User: The target is a DUF1488 domain-containing protein from Herbaspirillum.

Target sequence: MNASYPCLTAEGLFFELSCGGESLLFRLSPEALTLLSQRCTYAMDAFNLYRAHEALIHLTARIVALENKSLPHILLDRCHFEADAAIHRAASQRLPTLPS

Starting binder: LREIADELQRGEEEARRHRAPDIPRHPQVASHLRTFERLLRQFRQVADEYDRAAAAGRSGRIPEAESRRQRQAAIKRLLKRLTNQVLLLTALAQ

Computed backbone of the complex, before any changes:
Amino acid sequence: MNASYPCLTAEGLFFELSCGGESLLFRLSPEALTLLSQRCTYAMDAFNLYRAHEALIHLTARIVALENKSLPHILLDRCHFEADAAIHRAASQRLPTLPS
Amino acid sequence: LREIADELQRGEEEARRHRAPDIPRHPQVASHLRTFERLLRQFRQVADEYDRAAAAGRSGRIPEAESRRQRQAAIKRLLKRLTNQVLLLTALAQ
Repeated sequence: MNASYPCLTAEGLFFELSCGGESLLFRLSPEALTLLSQRCTYAMDAFNLYRAHEALIHLTARIVALENKSLPHILLDRCHFEADAAIHRAASQRLPTLPS
Repeated sequence: LREIADELQRGEEEARRHRAPDIPRHPQVASHLRTFERLLRQFRQVADEYDRAAAAGRSGRIPEAESRRQRQAAIKRLLKRLTNQVLLLTALAQ
């Protein structure tokens, strides 16, 4: 039924999270999973991808839930995980070139 | 929202205890960790703004539509800053 989360479906990856003492159901959309996979140079299945980004996904979920407690679940979509283009470029370039 | 900031701070402290020994040889990593602490304080400031907007709406000091607008703006700022910071820290950890 719904006792085993996280759960992958055609509509995305479902997971439960306790927010303020309330257990809420979230859906990580296929589009959001695709965005997160693009930040890895290595192909991962959806469960490993979820585990690799678990802290970000859970923190984003808690923030979204403050204003968007939808039934039957709260959607985490691509737009919740998008970074600024300038930050994305800076992240690619800063690691090998900043001595300080 | 303050609870979220507190959880993030605890998570960072736990990660610091488990950090690989050879990572501290990168001065840029130390600099970015200091930047993260500053951004965490900014998270707390935005959380205060969110709480004040919510309280003002409950008390009737401002209209509910304005309270919602202010809360949603705070949420958008938090999500953007969170994503930007995580991307930078992830790039550094690789």

Reply: Every structure and every effect on binding discussed here comes from a model that predicts and scores interfaces, not from measurement.

User: What does K80H/N84A do to the binder?

Reply: Predicted binding is about unchanged, so the starting design remains the incumbent. On binder helix 3, K80 forms a salt bridge with target D84, and N84 hydrogen-bonds to the same residue. The mutant cannot be placed reliably, so it is unclear what, if anything, replaces those bonds.

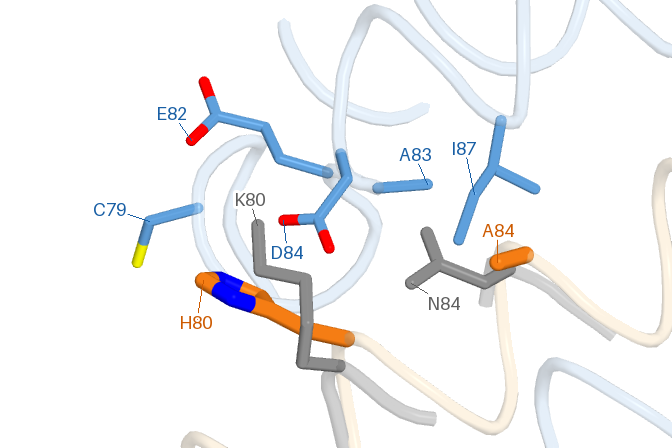
K80H/N84A near target E82, D84 and I87, with old side chains gray, new ones orange and target residues blue. These views use one predicted model apiece and draw its polar contacts as dashes; the text follows the consensus of the predictions, so the two can differ.

User: What about P27F/T83F/L88F?

Reply: This mutant is inferior by the score. Binder P27 has no stable contact, but T83 rests against target F81, E82 and A83, and L88 against target I87 and A91. Phenylalanines may crowd those sites, though the mutant's placement is uncertain and no single change can be blamed.

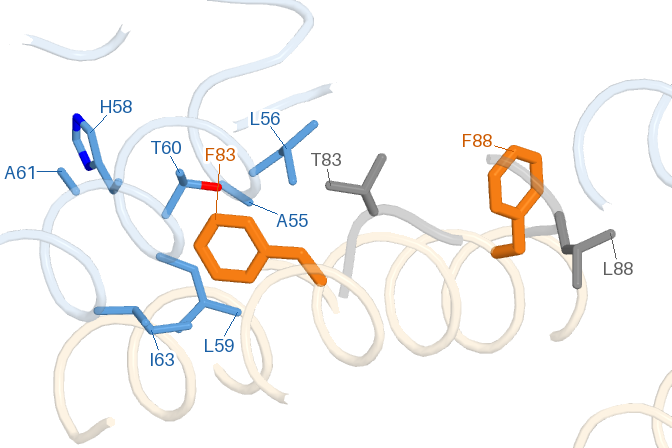
T83F/L88F overlaid on the earlier pose, with target residues including L56, L59 and I63.

User: And H26N/F36H?

Reply: Predicted binding is improved, and this becomes the incumbent. In a binder loop, N26 settles against target P96, where H26 had no lasting contact. Position 36, on helix 2, has no consistent partner before or after. Binder H32 gains a hydrogen bond to the backbone of target A90, while a few contacts elsewhere drop away. Either change could be responsible.

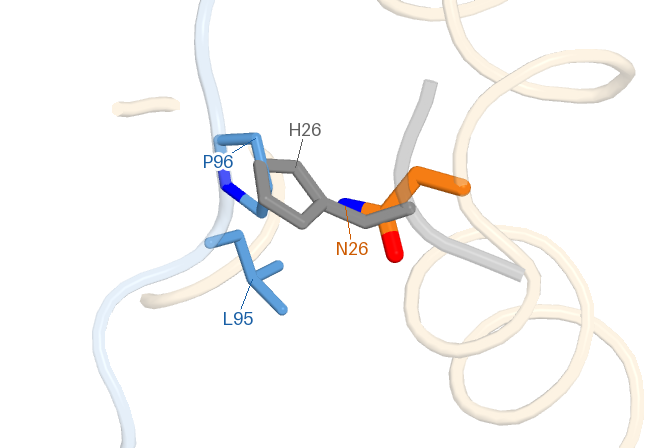
H26N beside target L95 and P96, with the old binder overlaid on the new pose.

User: How does I4W/N26L/N84W fare?

Reply: It gives a large predicted loss. Binder I4, on helix 1, fits against target L59, R62 and I63; N26 touches target P96; and N84 bonds to the backbone of target D84. Tryptophan may be too bulky at 4 or 84, but the changes come together and yield no dependable structure.

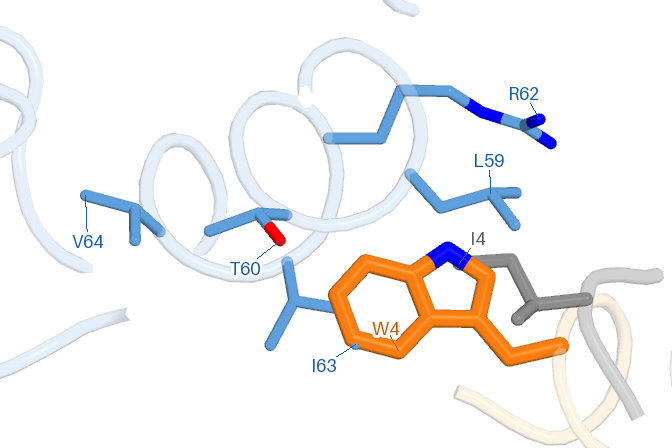
I4W overlaid on the earlier pose, near target L59, R62 and I63.

User: What happens with R71D alone?

Reply: It is predicted to diminish binding sharply. Binder R71, on helix 3, lies against target E67 and forms a salt bridge with it. The mutant has no clear placement, but aspartate is shorter and negative, so it probably trades that attraction for repulsion.

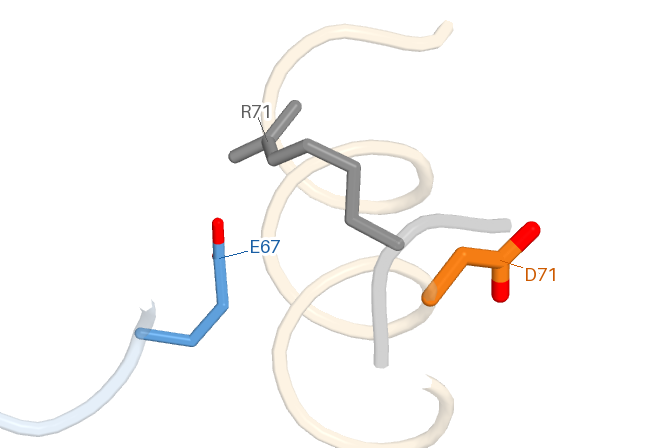
R71D overlaid on the earlier pose, beside target E67.

User: And E14R?

Reply: This mutant is superior by the score and is carried forward. Neither side chain at this helix 1 position holds a contact with the target, although binder Q28 now meets target L95. The charge reversal may act indirectly; the contacts do not explain how.

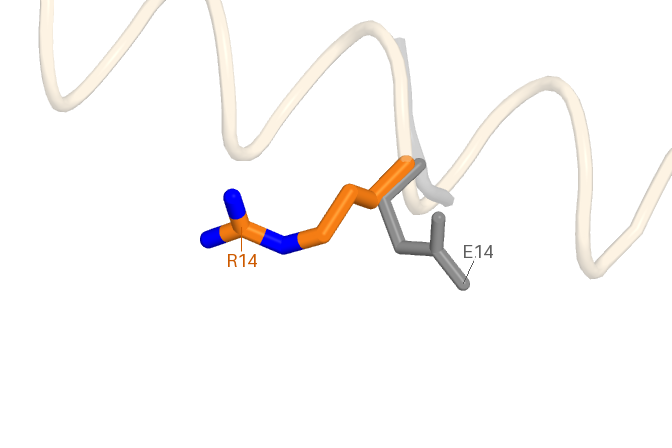
E14R, with no target residue near enough to draw.

User: What does Q72A/L79E do?

Reply: Predicted binding is greatly reduced, and the binder's placement becomes uncertain. On helix 3, Q72 only grazes target E67, whereas L79 nestles among target T60, I63, V64 and H80. Burying a charge is costly because it must shed water, so L79E is the likelier cause, though it is not tested alone.

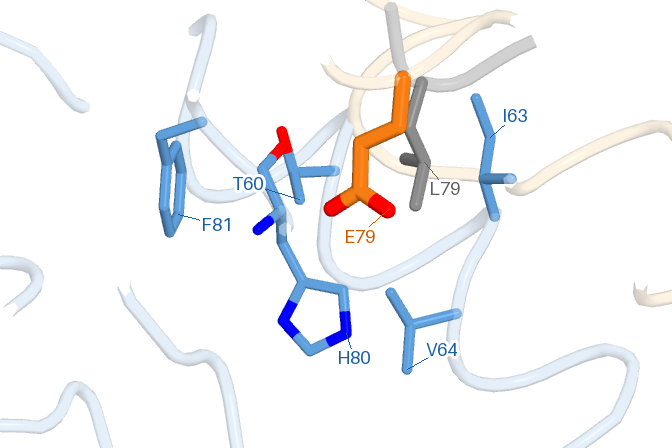
L79E overlaid on the earlier pose, among target T60, I63, V64 and H80.

User: How about R25V/I75W?

Reply: This is expected to be a much weaker binder. R25, on helix 1, has no regular partner, while I75, on helix 3, sits against target I63, L66 and E67. Tryptophan may not fit the space isoleucine fills, although no trustworthy pose confirms that and R25V could contribute.

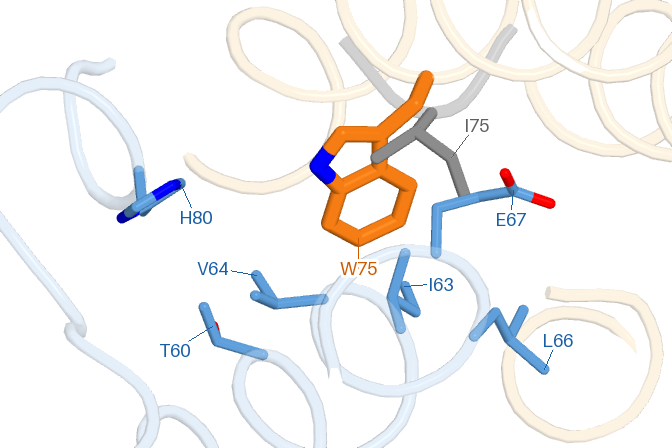
I75W overlaid on the earlier pose, near target I63, L66 and E67.

User: What comes of V29N/A91L?

Reply: A predicted loss. Binder V29, on helix 2, brushes target L95, and asparagine gives up that touch. Leucine at binder position 91 meets target A91, just as alanine did. Helix 3 gains some contacts, but binder Q28 and H32 both let go of target L95, so loosening of this patch may outweigh them.

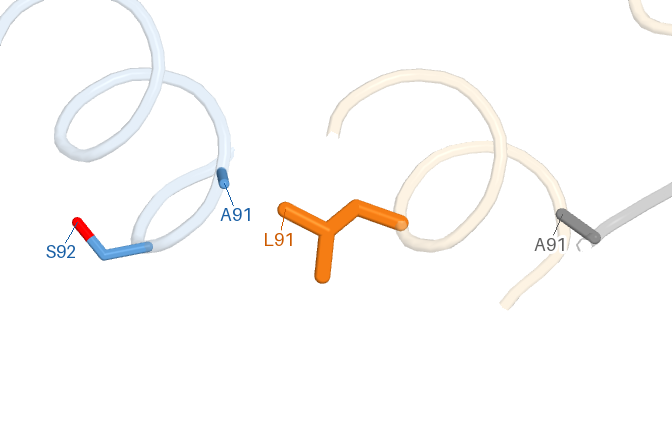
Binder A91L beside target A91 and S92, with the old binder overlaid on the new pose.

User: And I75D?

Reply: It is far inferior by the score, with no reliable pose. Isoleucine covers target I63, L66 and E67; aspartate would offer little nonpolar surface and bring a negative charge close to E67. This single change shows that binder position 75 matters in its own right.

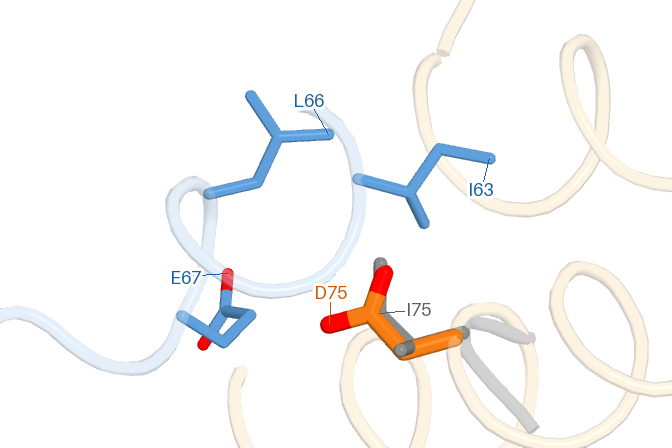
I75D overlaid on the earlier pose, facing target I63, L66 and E67.

User: What is the effect of E7L/Y50R?

Reply: Predicted binding is strongly reduced. Binder E7, on helix 1, forms a salt bridge with target R62, which leucine cannot make. Y50, on helix 2, lies against target L66 and E67 and hydrogen-bonds to E67, a dual role arginine may fill poorly. The mutant's arrangement is unresolved, and either loss could matter.

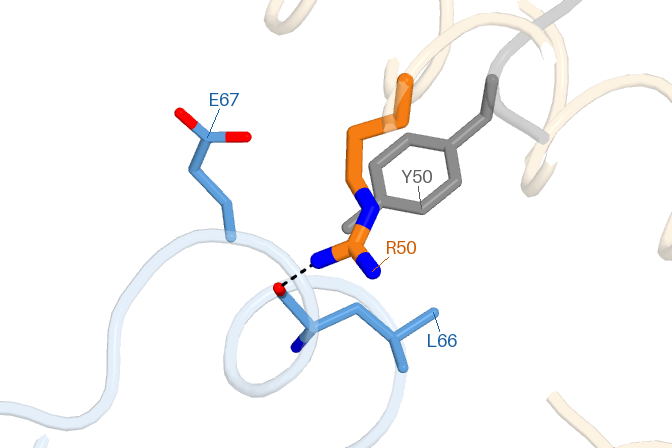
Y50R next to target L66 and E67.

User: What about P21R/D51E?

Reply: The pair is predicted to boost binding and joins the incumbent. R21 lightly touches target S100, where proline had no stable contact, and position 51, on helix 2, has none either way. Removing proline might steady helix 1, but the contacts explain little.

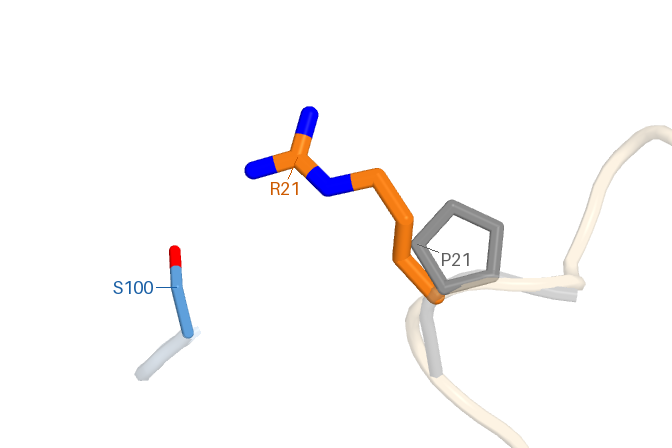
P21R near target S100.

User: And E3D/R21G?

Reply: The score is about level, so the incumbent stays. On helix 1, D3 makes a salt bridge with target R62, which E3 only skimmed. G21 loses the touch on target S100, while binder D22 reaches target T97. Either the effects offset each other or the arginine at 21 contributes little.

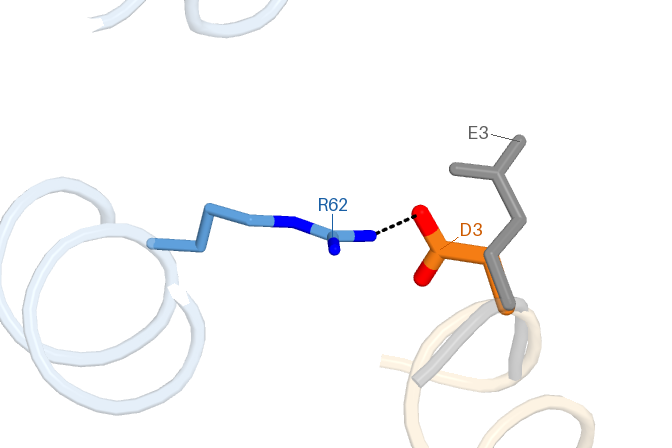
E3D beside target R62.

User: How does R10A/Q28V/R81L do?

Reply: It brings a predicted gain and becomes the incumbent. On helix 2, Q28 had only glancing contacts along target residues 93 to 96, whereas valine seats against L95. Positions 10 and 81 have no persistent partners before or after. Binder R19 gains a hydrogen bond to the backbone of target P96, and L82 reaches target I63. The credit belongs to the three changes jointly.

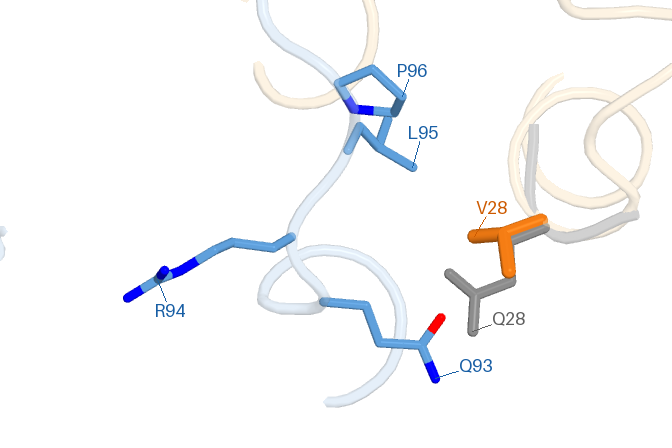
Q28V alongside target Q93, R94, L95 and P96.

User: What does L1S/I75Y/L87F give?

Reply: A large predicted loss. Serine at the binder's first position keeps only a trace of leucine's contact with target L66. Y75 also leaves L66, reaching target V64 and hydrogen-bonding to N68. F87 spreads from target H88 onto R39, A83, I87 and A91. The binder shifts, however, and R19 and V29 come away from target L95. The larger rings may win local contacts at the expense of overall fit.

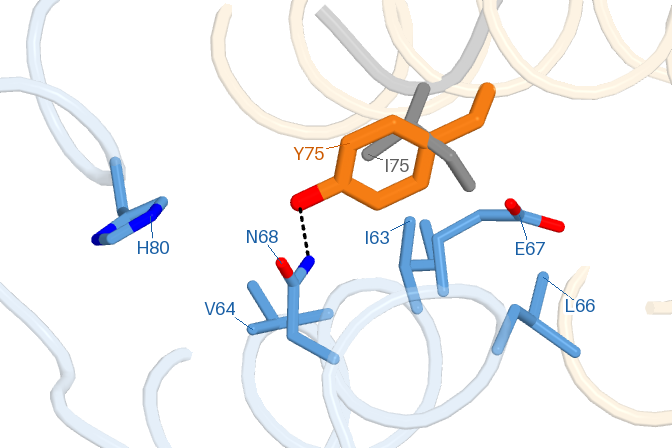
I75Y among target I63, V64, L66, E67 and N68.

User: And V28K?

Reply: Predicted binding is essentially unchanged, and V28 is kept. Lysine merely brushes target Q93 and L95, but binder H32 picks up contact with L95, perhaps compensating. Position 28 thus seems tolerant, which cautions against crediting valine for the earlier gain.

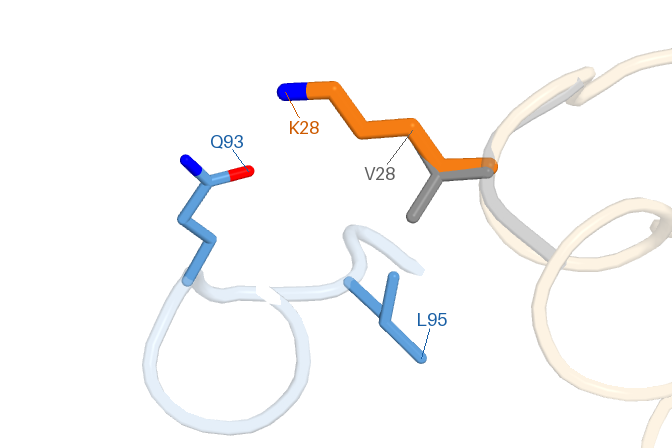
V28K near target Q93 and L95.

User: What about L8A/L82Y?

Reply: This mutant is expected to be a far weaker binder. On helix 1, alanine loses the faint contact of L8 with target L59. On helix 3, L82 lies across target L56, L59, T60 and I63; tyrosine keeps the first two and bonds to the backbone of target A55. Binder L1 and R19 also lose contacts. The new bond probably cannot repay the disturbed packing, though L8A may share the blame.

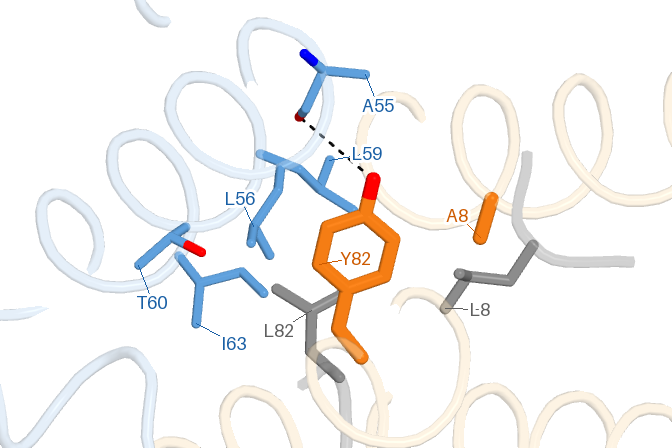
L8A/L82Y with target A55, L56, L59, T60 and I63.

User: Which design is best overall?

Reply: The incumbent, carrying R10A/E14R/P21R/H26N/Q28V/F36H/D51E/R81L, is far superior to the start by the score, and its interface is predicted with confidence.

Final sequence: LREIADELQAGEERARRHRARDIPRNPVVASHLRTHERLLRQFRQVADEYERAAAAGRSGRIPEAESRRQRQAAIKRLLKLLTNQVLLLTALAQ

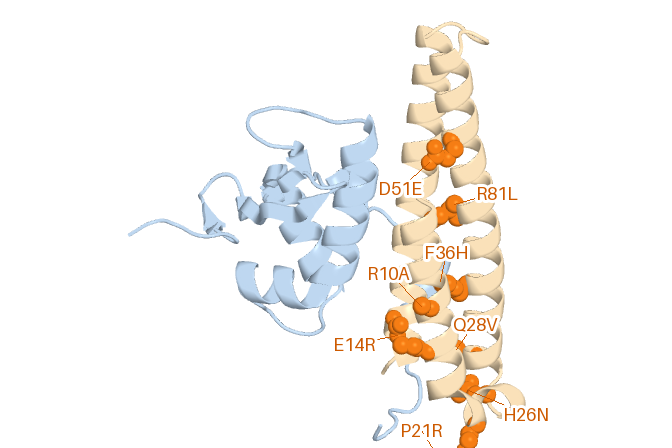
The final complex, with the target pale blue, the binder pale orange and side chains that differ from the start as orange spheres.

User: What does this target want from a binder?

Reply: The predictions favor an aliphatic core. Binder I75, L78, L79, L82 and V86 on helix 3, helped by L1, I4 and F43, cover the target helix bearing L56, L59, I63, V64 and L66. Matched polar groups border it: binder R71 and Y50 for target E67, and binder E7 for target R62. Binder K80 and N84 pair with target D84, though replacing both scores about the same in the starting design.

A second patch sets binder H18, R19, V28, V29 and H32 against target A90, L95, P96 and L98. The predicted gains all leave the core residues intact, and most coincide with added contact here, even when the changed residues do not touch the target.

The predictions disfavor acidic side chains at binder positions 71 and 75, and probably at 79. Large aromatics at 4, 75, 82, 83, 84, 87 and 88 also look risky, although each appears only alongside other changes. They favor keeping the core's medium-sized nonpolar side chains and varying the positions around it.